Mutating an antibody Fv against a DUF4864 protein

Our target is a DUF4864 domain-containing protein from Qipengyuania, with this sequence: MTKRYIPLALAFLATPLAAHDQTKELLSEPSAGDYAAAQEAIAPVIDHLEKGDPKAAVDLISSSSKIFASKTNELNVLVSKVRTMYDIYGPVEKCVAIERDHASELRVKFAYLCQHREFLVRWDFTLDHVPERWIVSNFRFSDTY

Our starting antibody Fv, numbered sequentially along each chain, is: VH: QVQLQESGPGLVKPSETLSLTCTVSGFSISDHVWHWVRQAPGKGLEWLGVIAFPDSIKYNTPFTSRLTISVDTSKNQFSLKLSSVTAADTAVYYCARSGSKYLEHWGQGTLVTVSS VL: EIVLTQSPDFQSVTPKEKVTITCRASQSVVDLLHWYQQKPDQSPKLLIKHASELVSGIPSRFSGSGSGTDFTLTINSLEAEDAATYYCQQGLDQTYTFGQGTKLEIK

A model of the two together, with the target as the first chain:
Amino acid sequence: MTKRYIPLALAFLATPLAAHDQTKELLSEPSAGDYAAAQEAIAPVIDHLEKGDPKAAVDLISSSSKIFASKTNELNVLVSKVRTMYDIYGPVEKCVAIERDHASELRVKFAYLCQHREFLVRWDFTLDHVPERWIVSNFRFSDTY
Amino acid sequence: QVQLQESGPGLVKPSETLSLTCTVSGFSISDHVWHWVRQAPGKGLEWLGVIAFPDSIKYNTPFTSRLTISVDTSKNQFSLKLSSVTAADTAVYYCARSGSKYLEHWGQGTLVTVSS
Amino acid sequence: EIVLTQSPDFQSVTPKEKVTITCRASQSVVDLLHWYQQKPDQSPKLLIKHASELVSGIPSRFSGSGSGTDFTLTINSLEAEDAATYYCQQGLDQTYTFGQGTKLEIK
Repeated sequence: MTKRYIPLALAFLATPLAAHDQTKELLSEPSAGDYAAAQEAIAPVIDHLEKGDPKAAVDLISSSSKIFASKTNELNVLVSKVRTMYDIYGPVEKCVAIERDHASELRVKFAYLCQHREFLVRWDFTLDHVPERWIVSNFRFSDTY
Repeated sequence: QVQLQESGPGLVKPSETLSLTCTVSGFSISDHVWHWVRQAPGKGLEWLGVIAFPDSIKYNTPFTSRLTISVDTSKNQFSLKLSSVTAADTAVYYCARSGSKYLEHWGQGTLVTVSS
Repeated sequence: EIVLTQSPDFQSVTPKEKVTITCRASQSVVDLLHWYQQKPDQSPKLLIKHASELVSGIPSRFSGSGSGTDFTLTINSLEAEDAATYYCQQGLDQTYTFGQGTKLEIK
């Protein structure tokens, strides 16, 4: 029954196309341009943190991402915590990107280290690529070091 | 020092494709975000689109069917092609680089006239 | 889409006077509103970023204010070289929308 073995062998020989498809999935990482576009989307937020205006930074995030539209109280509490840190540790001299990472070509993560006069604060941002733009889907800061 | 220079034909016939190139010096084109902006004679600035290499691209809505922006990393250049041009496409064309959602570096601009 | 409307379209101004140009956005842009100066036959030049931050090298007679939908560019003591067209630009959405421009002339 030579016909029966050949069809089964051809099913396994489709593996080169399946392997190519799997390789394509494994290569679905953000390009340099994806990172650059995502970083441009977060850059105004970082600029405001450097200027000592966490309210403006958070307003930009909430204006560009509907995820945060119902979280006004939580965001106000967060802004108050950051203002308190500015009062205690002084103004930010600069923020530097210290890590970039990804979950896929659709989700990137940036970590920034913000240098206050008396303290270093870590900020983490997750950005998602929705149709035609990058949005902030999550962010946090660490007041422990 | 960052410099941007537009180049291309100054005269294009109606229904043909307008093609321009921006040559970038001082920065690697693959690490930044690049724009085309135009200005019809006596009119205001009109943003055309943006590219971050290789294919993070956004076009202004009126141009989505006619505009192509691309990058050539080996020449450190990015390009604009606008198909099916009419006299309304006569303008000075600028290339520019953005940061934090503003255009911080601009080319000198090149006039393209669409005429028979 | 976000529309920016400048006022006035044109203004003739005496040197050393204060000039005020406004930009109104059709919806809030928070403070992602930037101002450019364009002199005849030149490329636009960034003056003000983030509504109120003066760009390095720009004279201190220029200032910006506002947030949300209403923004103002002020030239406190007009110089002859300030004759130009001024544009606002929003950076909140993906389209980099410009206002229609305000032309300033001397005298």

Every structure here is computed rather than measured, as is every verdict on whether binding rises, falls or holds.

We begin with heavy-chain His32 to Met, in CDR-H1, where the histidine only grazes the target's Ala36. The mutation is computed to be unfavorable, and the mutant cannot be placed reliably on the target. So light a contact hardly explains that; perhaps the histidine helps shape its own loop.

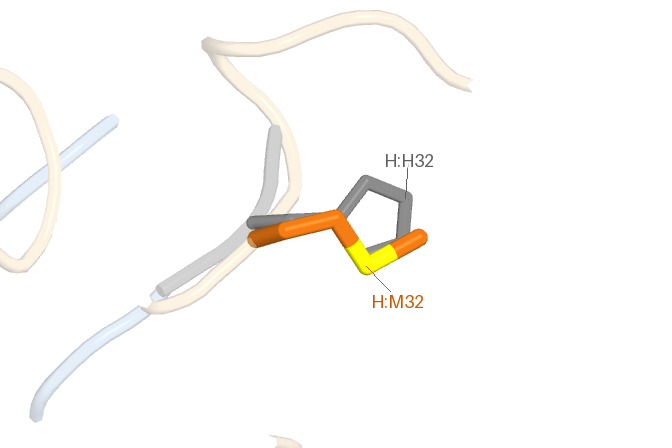
Heavy-chain His32 to Met, with the old side chain gray and the new one orange; target residues, blue in the close-ups, are too distant to appear. Only one of the repeated predictions is pictured each time, with dashes for its possible hydrogen bonds; the text follows the consensus of the predictions, so the two can differ.

Now take two light-chain mutations together, Leu32 to Phe and Tyr96 to Asn. The leucine rests against the target's Pro44 and Leu60, and the tyrosine hydrogen-bonds to its Glu40. By the score, this mutant is inferior to the starting design. No dependable binding mode emerges. Phenylalanine may crowd the hydrophobic patch, or asparagine may fall short of the glutamate.

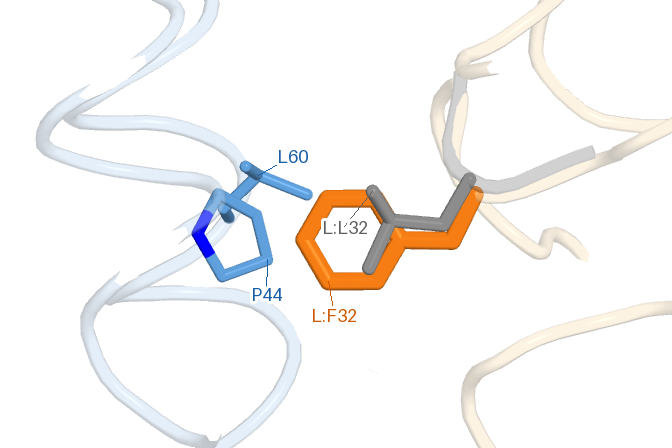
Light-chain Leu32 to Phe, beside target Pro44 and Leu60.

Next we combine heavy-chain Phe53 to Ser, in CDR-H2, with light-chain Glu53 to Asp, in CDR-L2. The phenylalanine's backbone hydrogen-bonds to that of target Gly33, while the glutamate forms a salt bridge with target Lys51. The modelled interface improves, and this mutant becomes the running best.

The serine sits against Gly33 and hydrogen-bonds to target Asp34, and the aspartate keeps the salt bridge while also packing against Lys51. Their neighbors adjust: heavy-chain Ser30 now makes a backbone bond to Gly33 and heavy-chain Ala52 meets target Ala37, although heavy-chain Pro54 and Ser100 lose their packing with target Ser31 and Pro44, respectively. A small polar residue plausibly suits this acidic end of the helix, but either mutation could account for the gain.

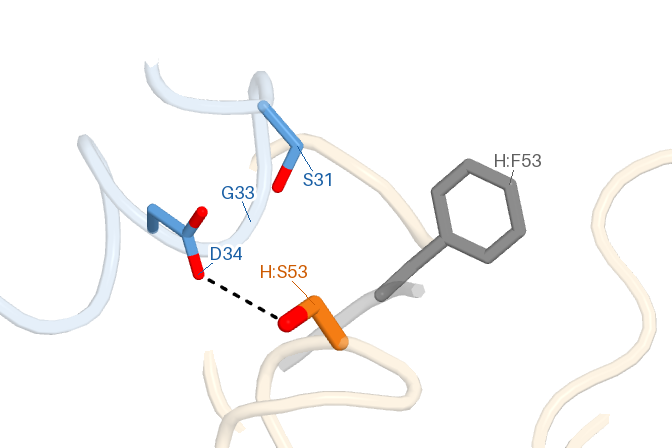
Heavy-chain Phe53 to Ser, with target Ser31, Gly33 and Asp34.

From there we turn to CDR-H3 and heavy-chain Ser100 to Asp. This serine hydrogen-bonds to the target's Asp47. The mutation is expected to reduce affinity sharply, and it leaves no trustworthy pose. The likely trouble is that a hydroxyl able to donate a hydrogen bond has become a larger carboxylate, facing another negative charge.

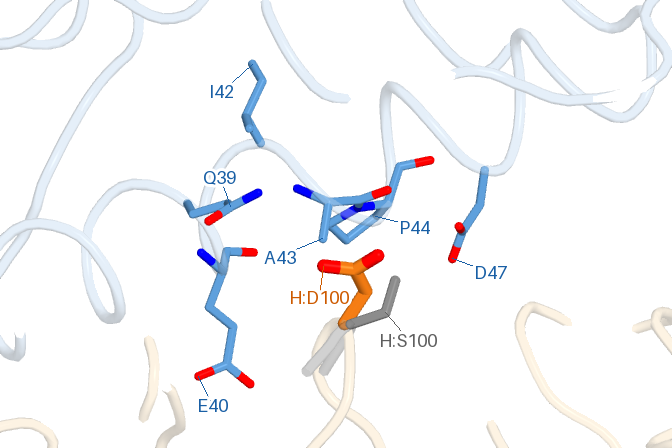
Heavy-chain Ser100 to Asp, near target Glu40, Ala43, Pro44 and Asp47.

In the same loop, consider heavy-chain Ser98 to Tyr, where the serine hydrogen-bonds to target Glu40. This is predicted to be very harmful, and the complex is too uncertain for us to read new contacts. Tyrosine has a hydroxyl too, but carries it at the far end of a ring that probably has no room here.

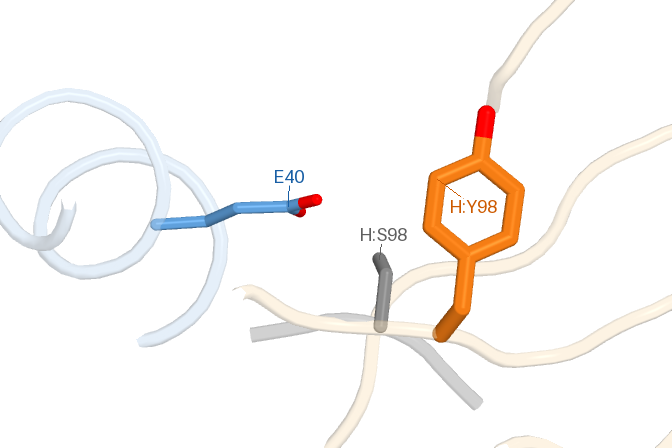
Heavy-chain Ser98 to Tyr, with target Glu40.

The next mutant carries heavy-chain Val33 to Phe and Ser56 to Lys. The valine lies against target Ala36 and Glu40, and the serine hydrogen-bonds to target Asp34. The modelled interface deteriorates badly, with no convincing fit. Lysine might seem a natural partner for an aspartate, but it could be too long for this spot, or the phenylalanine could collide with the helix.

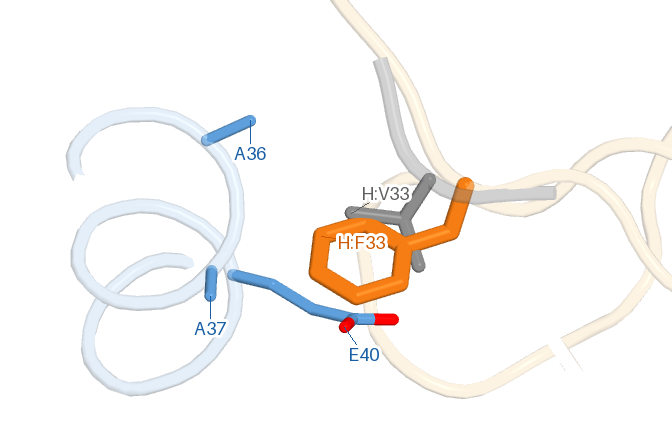
Heavy-chain Val33 to Phe, facing target Ala36, Ala37 and Glu40.

What about heavy-chain Ser30 to Asp together with Ser98 to Asp? The first serine bonds backbone to backbone with target Gly33, and the second hydrogen-bonds to target Glu40. The pair is computed to be strongly unfavorable, and the antibody's position becomes uncertain. Repulsion from the target's Asp34 and Glu40 is a reasonable guess, though we cannot divide the blame.

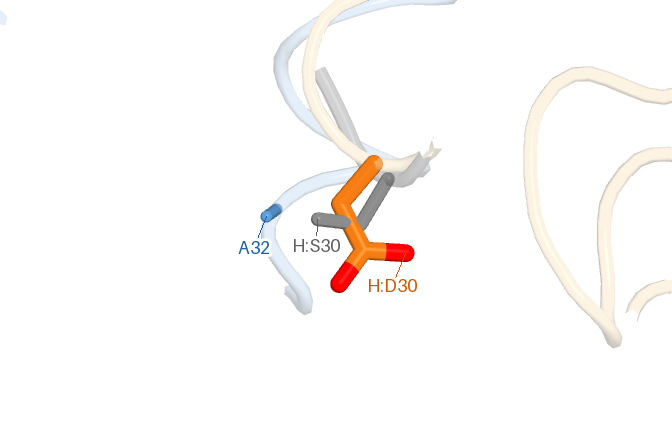
Heavy-chain Ser30 to Asp, next to target Ala32.

Now we change adjacent heavy-chain residues, Gly99 to Tyr and Ser100 to Tyr. The glycine just brushes target Glu40 and Ala43, while the serine holds its hydrogen bond to target Asp47. By the score, the result is far inferior to the running best. It has no reliable pose, presumably because two aromatic rings are too much for a loop lying so close to a helix.

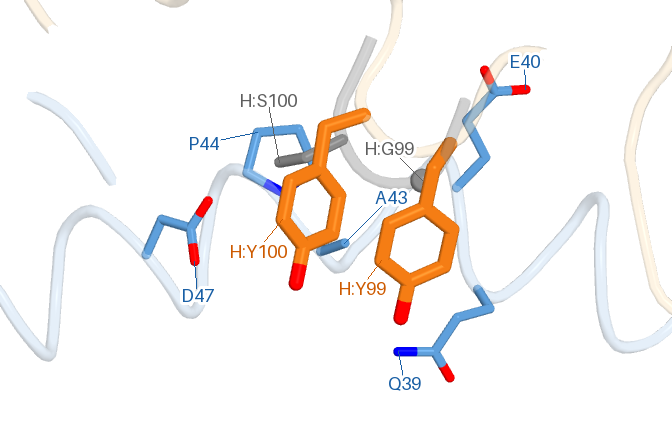
Heavy-chain Gly99 to Tyr and Ser100 to Tyr, along target Gln39, Glu40, Ala43, Pro44 and Asp47.

We then pair heavy-chain Gly99 to Ser with light-chain Gln94 to Ile, in CDR-L3. Again the glycine has only its glancing contacts with target Glu40 and Ala43, and the glutamine leans on target Arg133. These mutations are expected to enhance affinity, and both pass into the running best.

Ser99 makes a backbone hydrogen bond to Glu40, and Ile94 stays against Arg133. Elsewhere, light-chain Tyr96 loses its bond to Glu40, and light-chain Asp31 comes close to another negative charge, the target's Asp53. Serine may steady the loop, and isoleucine may suit the hydrocarbon stem of the arginine, but the credit belongs to the pair.

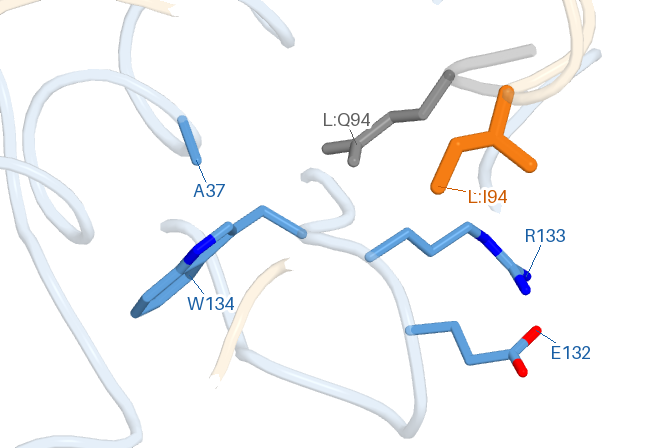
Light-chain Gln94 to Ile, with target Ala37, Glu132, Arg133 and Trp134.

On that background comes heavy-chain Val33 to Tyr with light-chain Ile94 to Asp. The valine contacts target Ala36 and Glu40, and the isoleucine contacts target Arg133. The combination is predicted to be severely harmful. With no credible complex, we have no evidence of a salt bridge to the arginine. Both mutants with a ring at heavy-chain position 33 fare poorly, which suggests limited space, but each carries a second mutation.

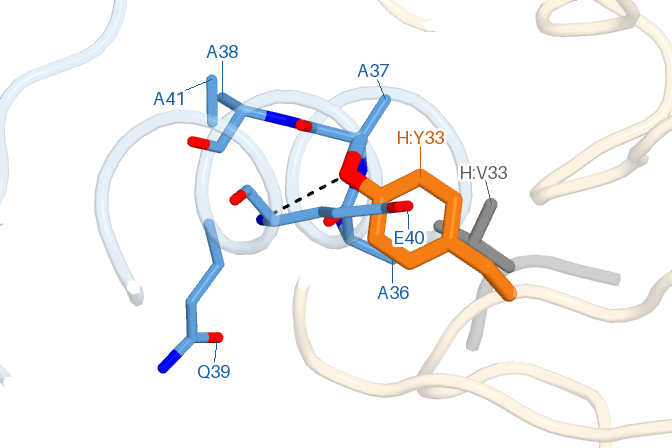
Heavy-chain Val33 to Tyr, beside the target helix from Ala36 to Ala41.

Next is heavy-chain Asp31 to Met, at a CDR-H1 position that only skims target Ala32 and Ala36. The change is computed to be highly unfavorable. The methionine makes faint contact with target Ala36 and Arg100, and light-chain Tyr96 even regains its bond to target Glu40. These contacts do not explain the loss.

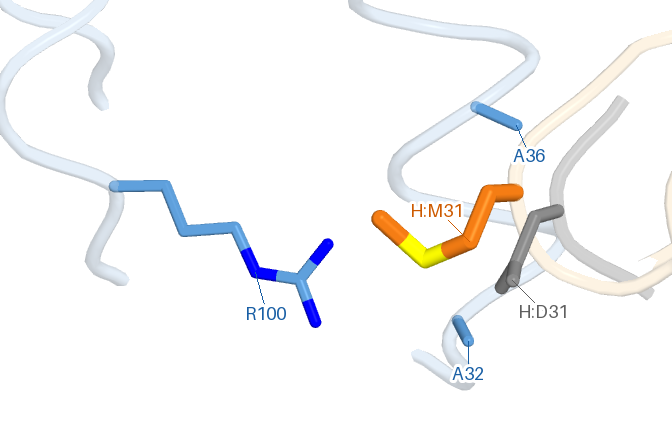
Heavy-chain Asp31 to Met, with target Ala32, Ala36 and Arg100.

Back in CDR-H3, we take heavy-chain Ser99 to Gly and Ser100 to Asn. Ser99 has its backbone bond to target Glu40, while Ser100 touches target Ala43 and hydrogen-bonds to target Asp47. Here the modelled interface deteriorates greatly, and no clear binding mode remains. The glycine may loosen the loop, and even asparagine may be too large at position 100, as would fit the aspartate and tyrosine mutants there.

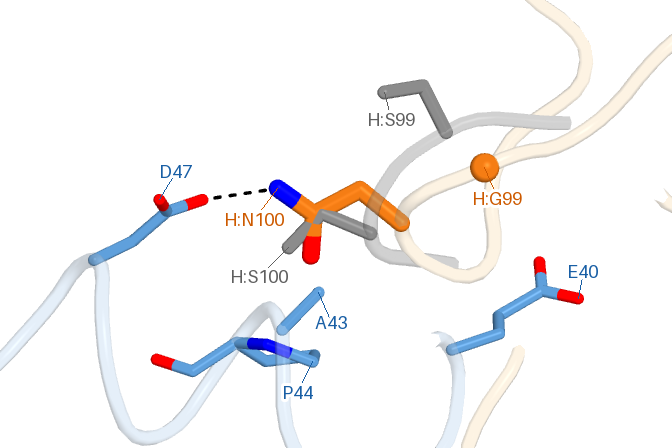
Heavy-chain Ser99 to Gly and Ser100 to Asn, with target Glu40, Ala43, Pro44 and Asp47.

Over in CDR-L1, we have light-chain Asp31 to Ser. The aspartate packs against and hydrogen-bonds to target His48, and lies near target Asp53. This mutation is predicted to be helpful, and it joins the running best. Serine keeps the hydrogen bond to His48, giving up the packing but also the close approach of two negative charges. Relief of that repulsion is the likely benefit.

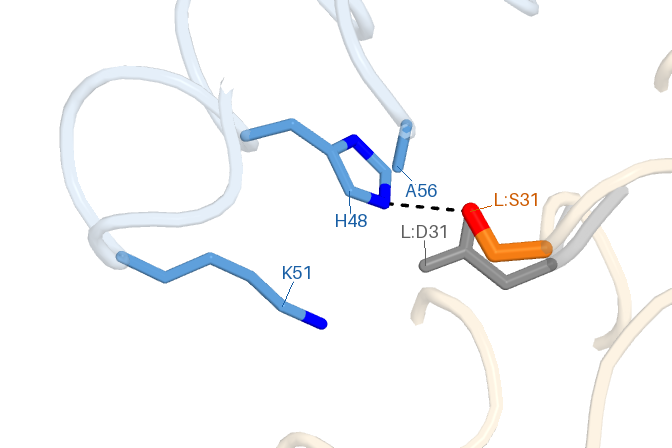
Light-chain Asp31 to Ser, with target His48, Lys51 and Ala56.

Now consider heavy-chain Ala52 to Ser with Lys101 to Pro. The alanine nestles against target Gly33 and Ala37. The lysine lies along target Glu40 and Pro44 and makes a backbone hydrogen bond to that glutamate. The pair is expected to reduce affinity substantially, and the mutant has no well-defined pose. Proline has no backbone amide hydrogen to donate and may distort the loop, while serine may sit poorly in a snug nonpolar contact.

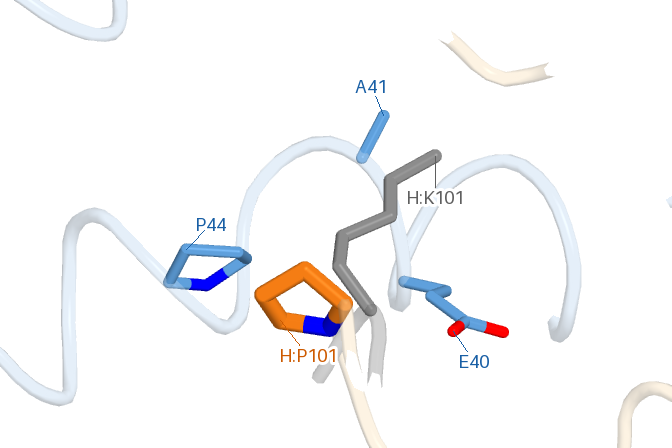
Heavy-chain Lys101 to Pro, near target Glu40, Ala41 and Pro44.

The best design overall therefore carries heavy-chain Phe53 to Ser and Gly99 to Ser, with light-chain Asp31 to Ser, Glu53 to Asp and Gln94 to Ile. It is far superior to the start by the score, and its interface is predicted with confidence.

Its sequence is: VH: QVQLQESGPGLVKPSETLSLTCTVSGFSISDHVWHWVRQAPGKGLEWLGVIASPDSIKYNTPFTSRLTISVDTSKNQFSLKLSSVTAADTAVYYCARSSSKYLEHWGQGTLVTVSS VL: EIVLTQSPDFQSVTPKEKVTITCRASQSVVSLLHWYQQKPDQSPKLLIKHASDLVSGIPSRFSGSGSGTDFTLTINSLEAEDAATYYCQQGLDITYTFGQGTKLEIK

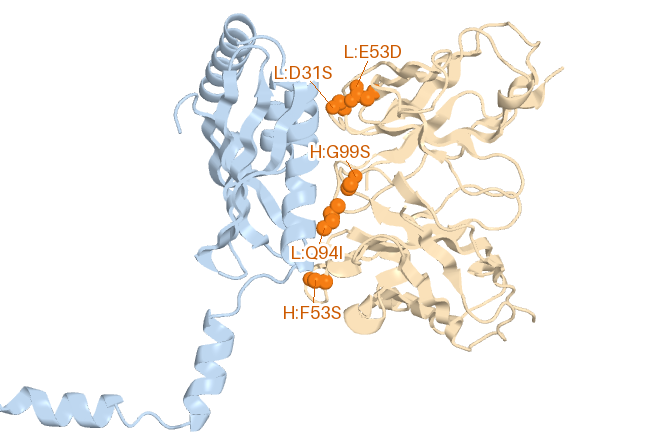
The whole final complex, with the target pale blue, the antibody pale orange and the side chains that differ from the start as orange spheres.

So what does this target want? Along its acidic helical face, the predictions favor small, neutral hydrogen-bond donors: heavy-chain Ser53 and Ser56 for target Asp34, heavy-chain Ser98 for target Glu40, and heavy-chain Ser100 for target Asp47. In the final model, Glu40 also bonds to light-chain Tyr96 and the backbone of heavy-chain Lys101, though its bond to heavy-chain Ser99 is no longer evident. Light-chain Ser31 offers a similar neutral partner to target His48.

For packing, the predictions favor aliphatic side chains: heavy-chain Val33 and Ala52 against the helix, light-chain Val30 and Leu32 around target Leu60, and light-chain Ile94 on target Arg133. Charges appear well placed where they meet their opposites, as with heavy-chain Lys58 at target Glu132 and light-chain Asp53 at target Lys51, beside which light-chain His50 bonds to target Asp47.

The same predictions argue against adding carboxylates beside the target's acids and against bulk at heavy-chain positions 98 and 100. On the weaker evidence of paired mutations, they also discourage rings at heavy-chain position 33 and proline at heavy-chain position 101. And they favor keeping heavy-chain Asp31 and His32 over methionine, however little those residues seem to touch.